# Fitting a minibinder to UbiX

How does a small helical protein grip a surface where hydrophobic side chains lie among charged and polar ones? This site on the flavin prenyltransferase UbiX poses that problem: covering nonpolar surface is generally favorable, but polar groups stripped of water need new partners.

The target sequence is: MKILIAITGASGMPYAAKLIETFENLNVNYNGIVSTPALKIFRRETENKTALLQKFYSDANMEAPFSSGSSSVDAMVIIPCSMKTLAAIAGGYASNLITRSADVMLKERKKLIIVPRETPLNSIHLENMLKLSNMGAVILPAMPAFYHSPENIEDILNFIAGKVLDVLEIKNNLYRRWGD

The starting binder, 74 residues long, is: MRDWPGFSQEDRDLVELYLRQNGVRPGDADKVTPAQLARLVEDLVDVFPESDDPDDLRELRAFILDVIEDYLNR

Folding the sequences together gives this model.
């Protein structure tokens, strides 16, 4: 299974960093895309862990190997997903590598996981999420549960990363499941 | 490459990472136009912390350009 991770310009970069680290630890086959605004936020919020983005392309780089019809991507995760990117995808406005890749996932009915991080939400945000959910995208907001008795930030990050892995059908023990 | 006491190895690594993410390889001096170079510099300025001081901004641009030119001439 080949996975595409996209990082867009929203707060919540530790969630992206956790997922990347988890993919490395599990030897998951992935490529990444990062927007320039996301790179700035990632550097700040992860205390300069930009080395994690070694396998990433700029969202302006339409020459990336997975941008052609010969490259097969099985699933895509946008983490975090900005409200700008959400709106562009919901409107079919595929102007960069991230939004184009998401548009391809939707038309081919492949898994598209969107991890929005915005609070509060307005009706435009909610309508866009509903539209994409109706098209088969998985809306997976960064809204961690606490039944697993988190003791630190890493436990919170593991919950969200674990939920992403569950949707990807990748076996994991990142978080304590309900009833365990 | 010049000494830059105000910039870390992590800052240099970030510049090189951005070049790679944009498909620019070490030694690509003949493949990068002046317009592309200017765009890469300004993109990278946006990635670094903001400053109101024009001297800080001038120093940042000079640092970025020096790292890019070193990378392109490998």
């Amino acid at each position: 299974m080949k996975i595409l991770i996209a990082i867009t310009g929203a707060s919540g970069m530790p969630y992206a960093a956790k997922l990347i680290e988890t993919f490395e630890n599990l030897n998951v086959n992935y490529n990444g895309i990062v927007s320039t605004p996301a790179l700035k936020i990632f550097r700040r919020e992860t205390e300069n862990k930009t080395a994690l983005l070694q396998k990433f392309y700029s969202d302006a780089n339409m020459e990336a190997p997975f941008s052609s019809g010969s490259s097969s991507v099985d699933a895509m995760v946008i983490i975090p997903c900005s409200m700008k990117t959400l709106a562009a995808i919901a409107g079919g406005y595929a102007s960069n590598l991230i939004t184009r890749s998401a548009d391809v996932m939707l038309k081919e009915r492949k898994k598209l996981i969107i991890v929005p991080r915005e609070t509060p939400l307005n009706s435009i945000h909610l309508e866009n999420m509903l539209k994409l959910s109706n098209m088969g995208a998985v809306i997976l907001p960064a809204m961690p549960a606490f039944y697993h008795s988190p003791e630190n930030i890493e436990d919170i990050l593991n919950f969200i990363a674990g939920k992403v892995l569950d949707v990807l059908e990748i076996k994991n023990n990142l978080y304590r499941r309900w009833g365990d | 490459m010049r000494d830059w006491p105000g910039f870390s190895q992590e800052d240099r690594d970030l510049v090189e990472l951005y070049l790679r993410q944009n498909g620019v390889r070490p030694g690509d001096a003949d493949k990068v136009t002046p317009a592309q170079l200017a765009r890469l510099v300004e993109d990278l300025v946006d990635v670094f912390p903001e400053s109101d001081d024009p001297d800080d901004l001038r120093e940042l641009r000079a640092f970025i350009l020096d790292v890019i030119e070193d990378y392109l001439n490998r």

All structures and binding effects here come from computation, and none has been measured. Each candidate makes its substitutions in the running best and is compared with it.

## 1. E42→D/F48→M

In the binder's second helix, E42 has no lasting target contact, while F48 rests against target R43. Does E42→D/F48→M weaken or strengthen binding?

It strengthens predicted binding, and both substitutions are kept. The M48 backbone hydrogen-bonds to R43. Binder N22, D43 and D46 gain contacts with target S58, T36 and K40, respectively, while binder L17 leaves target L53 and binder E50 loses its salt bridge to target K40. The interface seems to resettle, though neither substitution can be credited alone.

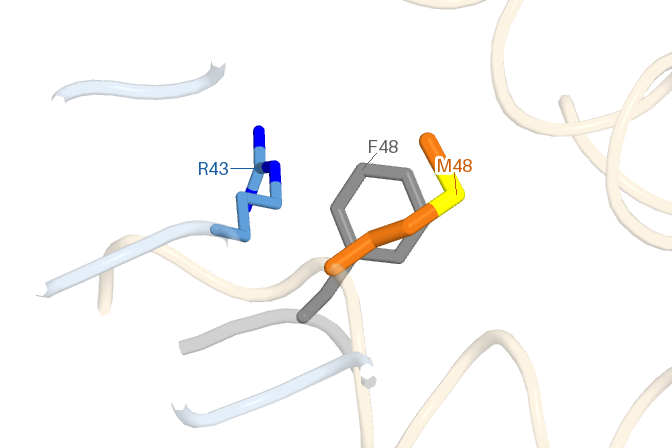
Binder F48→M beside target R43, with the old side chain gray, the new one orange and the target residue blue. Each close-up shows one of several predicted models, with close polar atoms joined by dashes; a bond that most other predictions lack is treated as absent in the text.

## 2. E10→K

Binder E10, in the first helix, only grazes target N48. What affinity change is expected from E10→K?

None to speak of, so the running best stays. The lysine brushes target E47 and N48, probably too lightly for the reversed charge to matter.

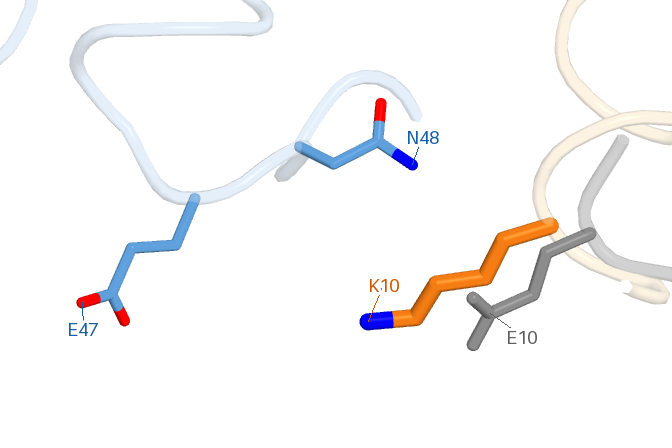
Binder E10→K near target E47 and N48.

## 3. E69→L

Binder E69 sits in the third helix, without a regular partner on the target. How does E69→L rate as a modification?

It is most likely harmful to predicted binding, and is dropped. Leucine finds no partner either, yet binder V47 loses its packing against target K40, and binder M48 its backbone bond to target R43. The contacts do not explain this indirect effect.

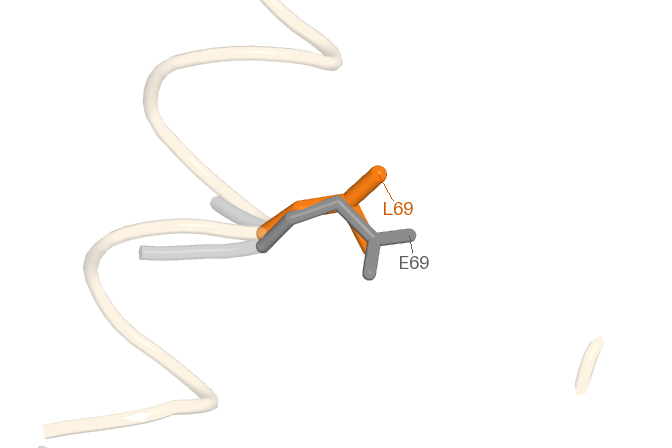
Binder E69→L, with no target residue near enough to draw.

## 4. D46→P/E50→I

Binder D46, in the second helix, holds target K40 through a salt bridge and a backbone hydrogen bond. E50, in the following loop, skims target R43. Is D46→P/E50→I beneficial, detrimental or neutral?

It is predicted to be strongly detrimental, and is discarded. The binder can no longer be placed reliably on the target. Proline lacks an amide hydrogen and may distort the helix, although the isoleucine could also contribute.

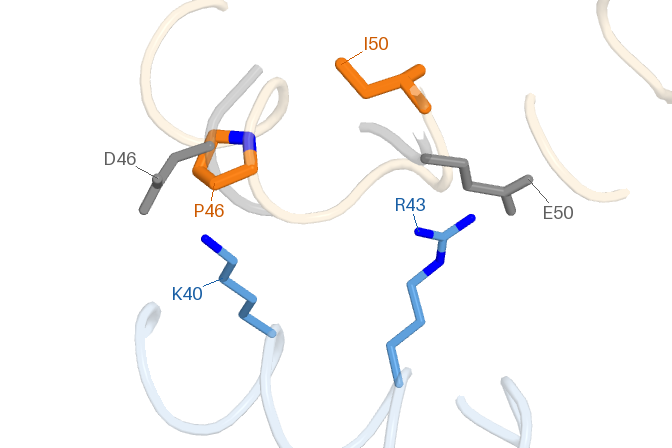
Binder D46→P/E50→I laid onto the earlier pose, with target K40 and R43.

## 5. Y18→H

Binder Y18, in the first helix, hydrogen-bonds to target T36 and lies against target L39. Does Y18→H weaken or strengthen binding?

It weakens modelled binding, so tyrosine stays. Histidine makes only glancing contact with T36 and L39. Its smaller, more polar ring probably cannot match the tyrosine's reach or cover the leucine as well.

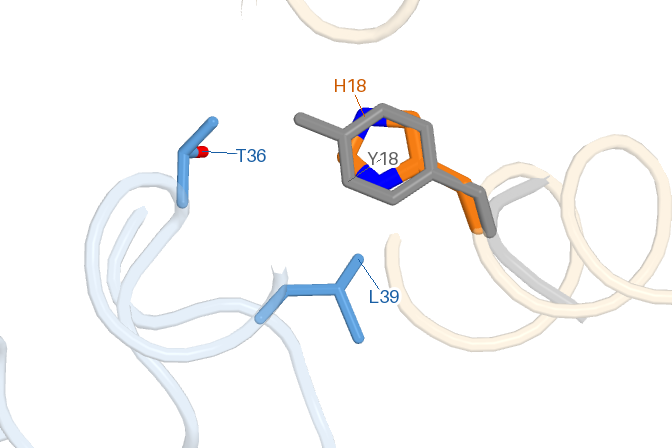
Binder Y18→H with target T36 and L39.

## 6. P49→A

Binder P49 lies in the loop after the second helix and has no persistent target contact. What is the expected affinity change for P49→A?

An increase, and this candidate becomes the running best. Alanine makes no lasting contact either, and the backbone bond from binder M48 to target R43 disappears. Removing the proline ring may relax the loop, but the contacts offer no explanation.

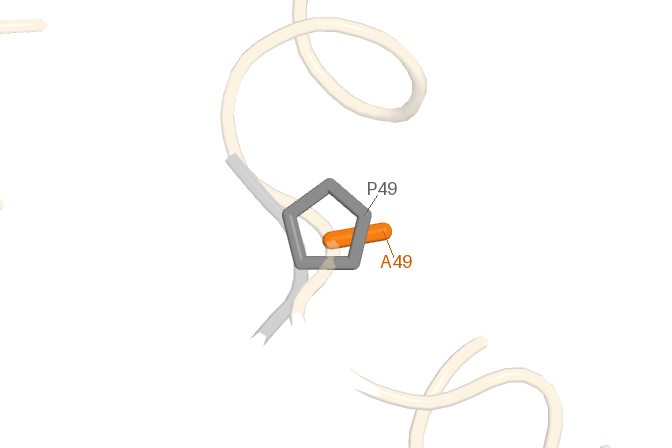
Binder P49→A, with no target residue close enough to show.

## 7. D46→L

Binder D46 still meets target K40 with both its charge and its backbone. How should D46→L be rated?

Most likely neutral for predicted binding, so it is not adopted. Leucine keeps the backbone bond and gives up the salt bridge. The backbone of binder A49 gains a bond to K40, while binder N22 loses its bond to target S58. These changes may offset one another, and the negative charge appears dispensable.

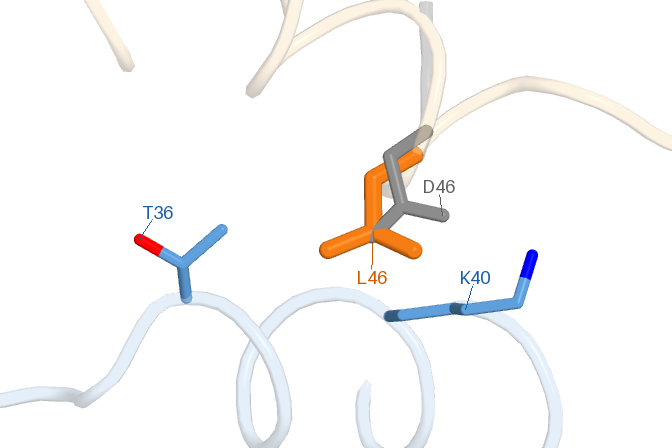
Binder D46→L beside target T36 and K40.

## 8. E10→D/N22→D

Along the binder's first helix, E10 hydrogen-bonds to target N48, and N22 to target S58. Which word fits E10→D/N22→D: beneficial, detrimental or neutral?

Detrimental, by a large predicted margin, and the running best stands. No trustworthy bound arrangement emerges. The shorter D10 may fall short of its partner, and D22 swaps a hydrogen-bond donor for a charge that is costly to bury, but their effects cannot be separated.

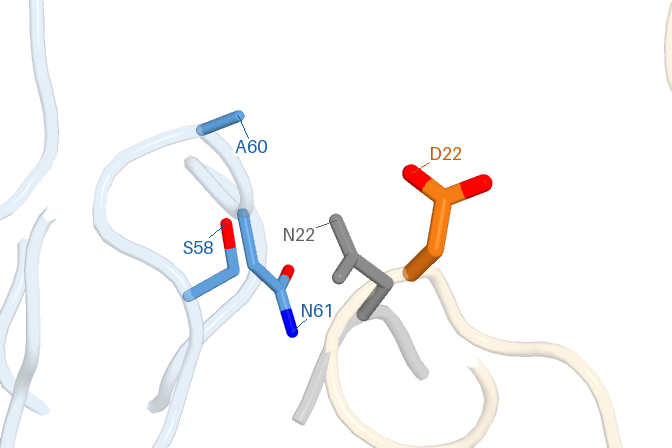
Binder N22→D with target S58, A60 and N61.

## 9. N22→Q/D46→Q

Binder N22 bonds to target S58, and binder D46 pairs with target K40. Does N22→Q/D46→Q tighten or loosen binding?

It loosens computed binding and is set aside. Q22 keeps the hydrogen bond and adds packing against S58, but Q46 only brushes target T36, P37 and K40. Unlike leucine, it loses the backbone bond along with the salt bridge. That may be the cost, though Q22 could share the blame.

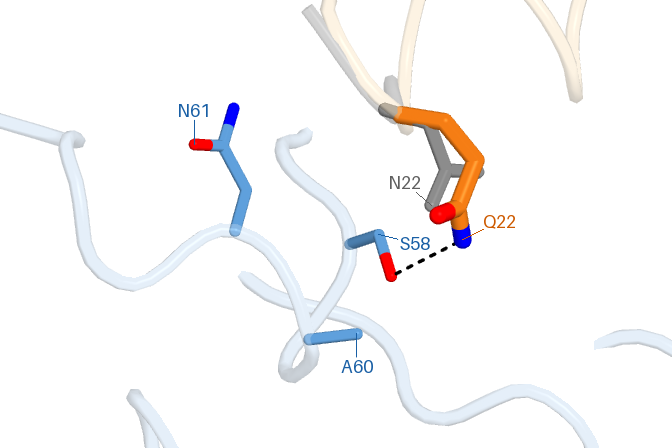
Binder N22→Q with target S58, A60 and N61.

## 10. E50→S

Binder loop residue E50 has only marginal contact with target R43. What should E50→S do to predicted affinity?

Very little, and the running best is unchanged. Serine has no regular target contact, while binder M48 regains its backbone bond to R43. The glutamate apparently contributes little in this design.

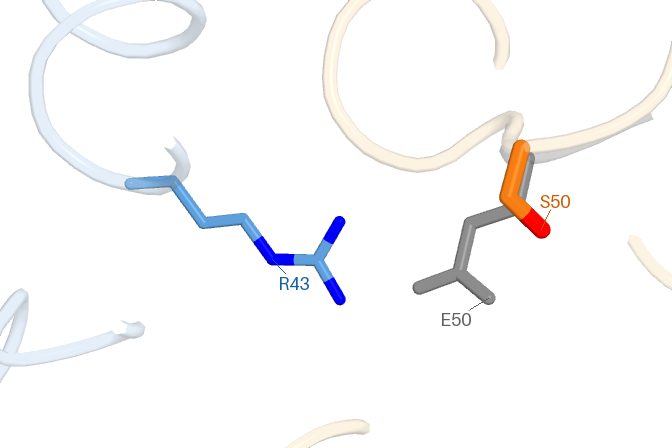
Binder E50→S near target R43.

## 11. N22→S/V47→E

Binder N22 bonds to target S58, while V47, in the binder's second helix, sits against target L39. How does N22→S/V47→E rate?

Most likely very harmful: predicted binding falls sharply, and neither substitution is kept. The modelling finds no dependable placement. Pressing a carboxylate against leucine is a plausible cause, although the shorter serine may also miss S58.

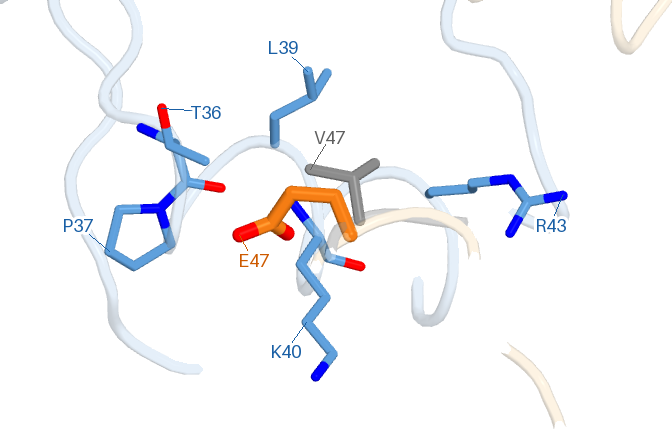
Binder V47→E laid onto the earlier pose, with target T36, P37, L39, K40 and R43.

## 12. E10→Y/N22→L

Binder E10 and N22 form hydrogen bonds with target N48 and S58, respectively. Would you call E10→Y/N22→L beneficial, detrimental or neutral?

Detrimental, according to the prediction, so it is dropped. Y10 packs against N48 and hydrogen-bonds to it and to target T50, while L22 leans on S58 without a hydrogen bond. Binder M48 regains its backbone bond to target R43, but binder D11, D43 and D46 lose interactions with target R43, T36 and K40, respectively. Local gains may come at the expense of the wider fit.

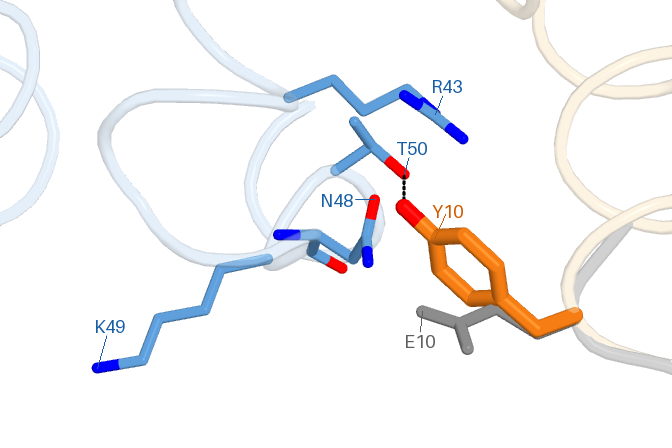
Binder E10→Y with target R43, N48, K49 and T50.

## 13. E10→D/M48→I

Binder E10 bonds to target N48, and binder M48 just reaches target R43. Does E10→D/M48→I strengthen or weaken binding?

It weakens predicted binding and is not carried forward. D10 loses hold of N48, while the I48 backbone bonds to R43. Since lysine is tolerated at position 10, the lost bond may not be the whole story. Aspartate and the β-branched isoleucine could each suit a helix less well than the residues they replace.

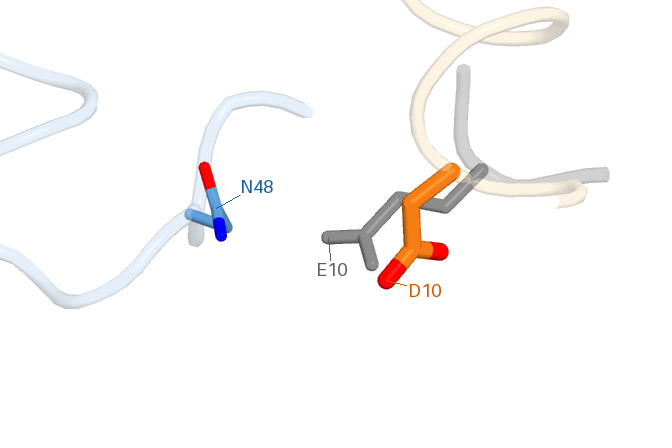
Binder E10→D near target N48.

## 14. L14→F/Q21→M

In the binder's first helix, L14 lies against target R43 and T50. Binder Q21 hydrogen-bonds to the backbone of target L53, packs along F56, Y57 and S58, and bonds through its own backbone to target S58 and N61. What affinity change is expected for L14→F/Q21→M?

An increase, and both substitutions join the running best. F14 adds packing against target L39. M21 keeps the bonds to S58 and N61 and nestles among target V34, L39, L53, F56 and Y57. Better hydrophobic packing probably outweighs the lost polar contacts, which include binder E10's bond to target N48 and binder D11's salt bridge to target R43. Each substitution's share is unknown.

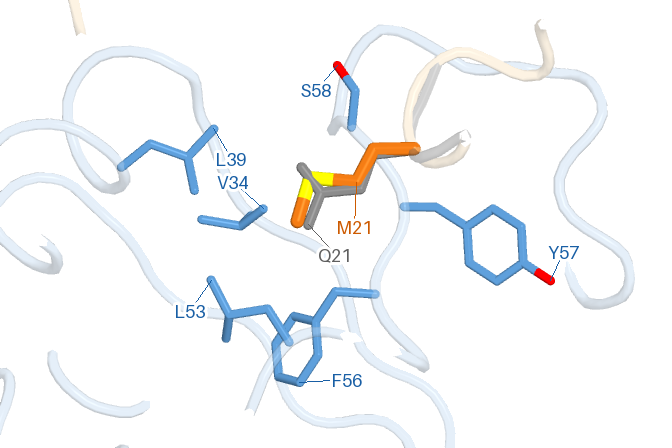
Binder Q21→M among target V34, L39, L53, F56, Y57 and S58.

## 15. D46→F

Binder D46 retains its salt bridge and backbone bond to target K40. How would you rate D46→F?

Most likely beneficial for predicted binding, and it is kept. F46 preserves the backbone bond and packs against target T36 and K40, while the backbone of binder A49 also bonds to K40. Leucine brings that A49 bond too, without a net gain, so the advantage plausibly comes from the broad ring covering the threonine and the lysine's hydrocarbon stem.

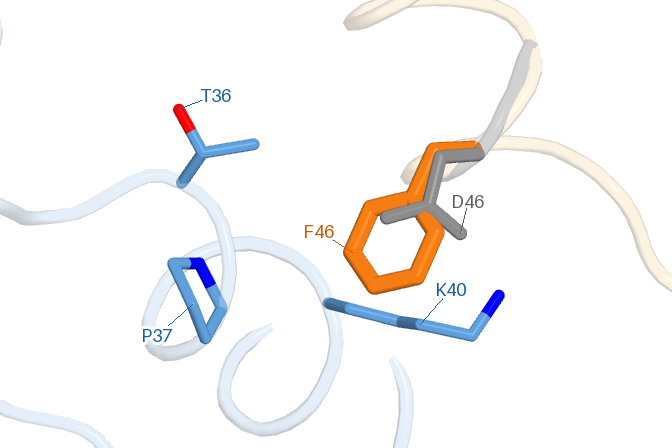
Binder D46→F beside target T36, P37 and K40.

## 16. D43→S/V47→Y

In the binder's second helix, D43 rests on target T36 and V47 on target L39. Is D43→S/V47→Y best described as beneficial, detrimental or neutral?

Severely detrimental in the prediction, so the running best holds. Y47 spreads across target T36, L39 and K40, but binder S43 and F46 no longer pack against T36. In the binder's first helix, N22 loses target S58, R20 shifts its bonding to the backbone of target L53 and Q54, and D11 regains its salt bridge. The bulky tyrosine may push the binder out of position, though serine's role is not isolated.

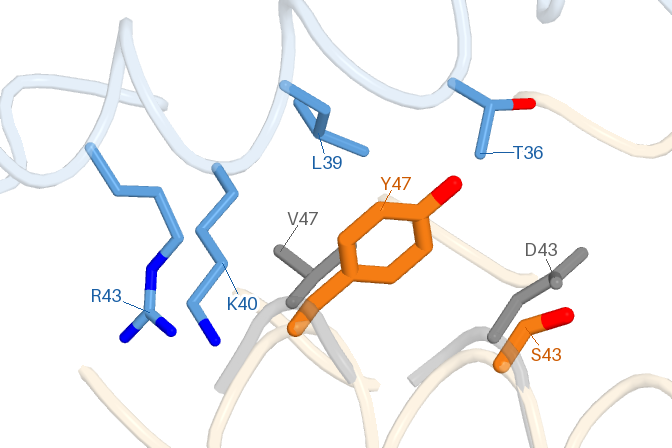
Binder D43→S/V47→Y with target T36, L39, K40 and R43.

## 17. M21→F

Binder M21 touches target V34, L39, L53, F56, Y57 and S58, with backbone bonds to S58 and N61. Does M21→F weaken or strengthen binding?

It greatly weakens predicted binding, and methionine stays. Phenylalanine packs against the same residues, but the bond to N61 goes, as does binder N22's bond to S58. Binder D11 regains its salt bridge to target R43. The rigid ring probably fits this pocket less well than a flexible chain.

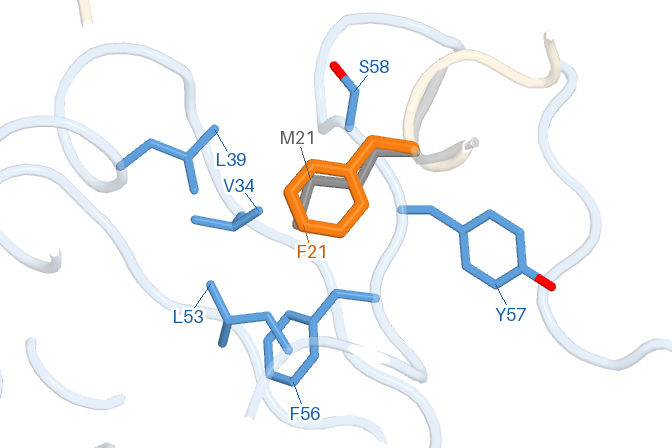
Binder M21→F among target V34, L39, L53, F56, Y57 and S58.

## The resulting design

Candidate 15 is the best overall, with far better predicted binding than the start and a confidently modelled interface. It carries L14→F/Q21→M/E42→D/D46→F/F48→M/P49→A.

Its sequence is: MRDWPGFSQEDRDFVELYLRMNGVRPGDADKVTPAQLARLVDDLVFVMAESDDPDDLRELRAFILDVIEDYLNR

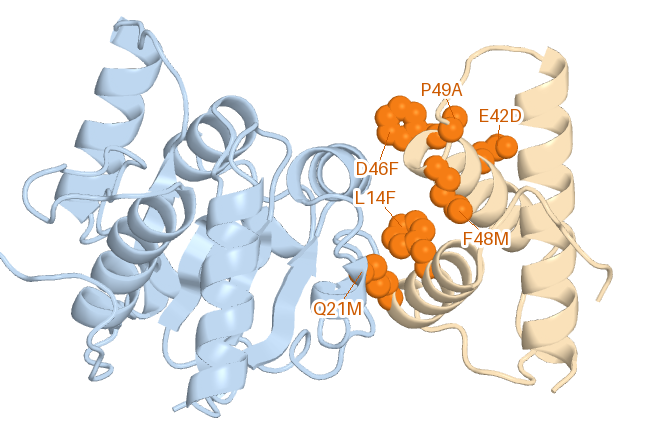
The final complex, with the target pale blue, the binder pale orange and side chains that differ from the start as orange spheres.

## What this target wants

The predictions favor hydrophobic packing around target L39. On the binder's first helix, that means flexible methionine at 21 together with phenylalanine at 14, and tyrosine over histidine at 18. Binder L17 extends the packing to target T50, L53 and Q54. On the second helix, they favor an aromatic ring at 46 against target T36 and K40, alongside D43 and the compact, nonpolar V47. In the following loop, alanine at 49 fares better than proline.

Hydrogen bonds frame this patch. Binder R20 and N22 reach target Q54 and S58, while the binder backbone engages target S58 and N61 from position 21, and target K40 from 46 and 49. Salt bridges appear expendable. Asparagine is the cautious choice at 22, since every candidate replacing it fares worse, though each also carries a second substitution.

The predictions argue against phenylalanine at 21 and leucine at 69. On the less direct evidence of paired substitutions, they also disfavor proline at 46, charge or bulk at 47, and aspartate at 10.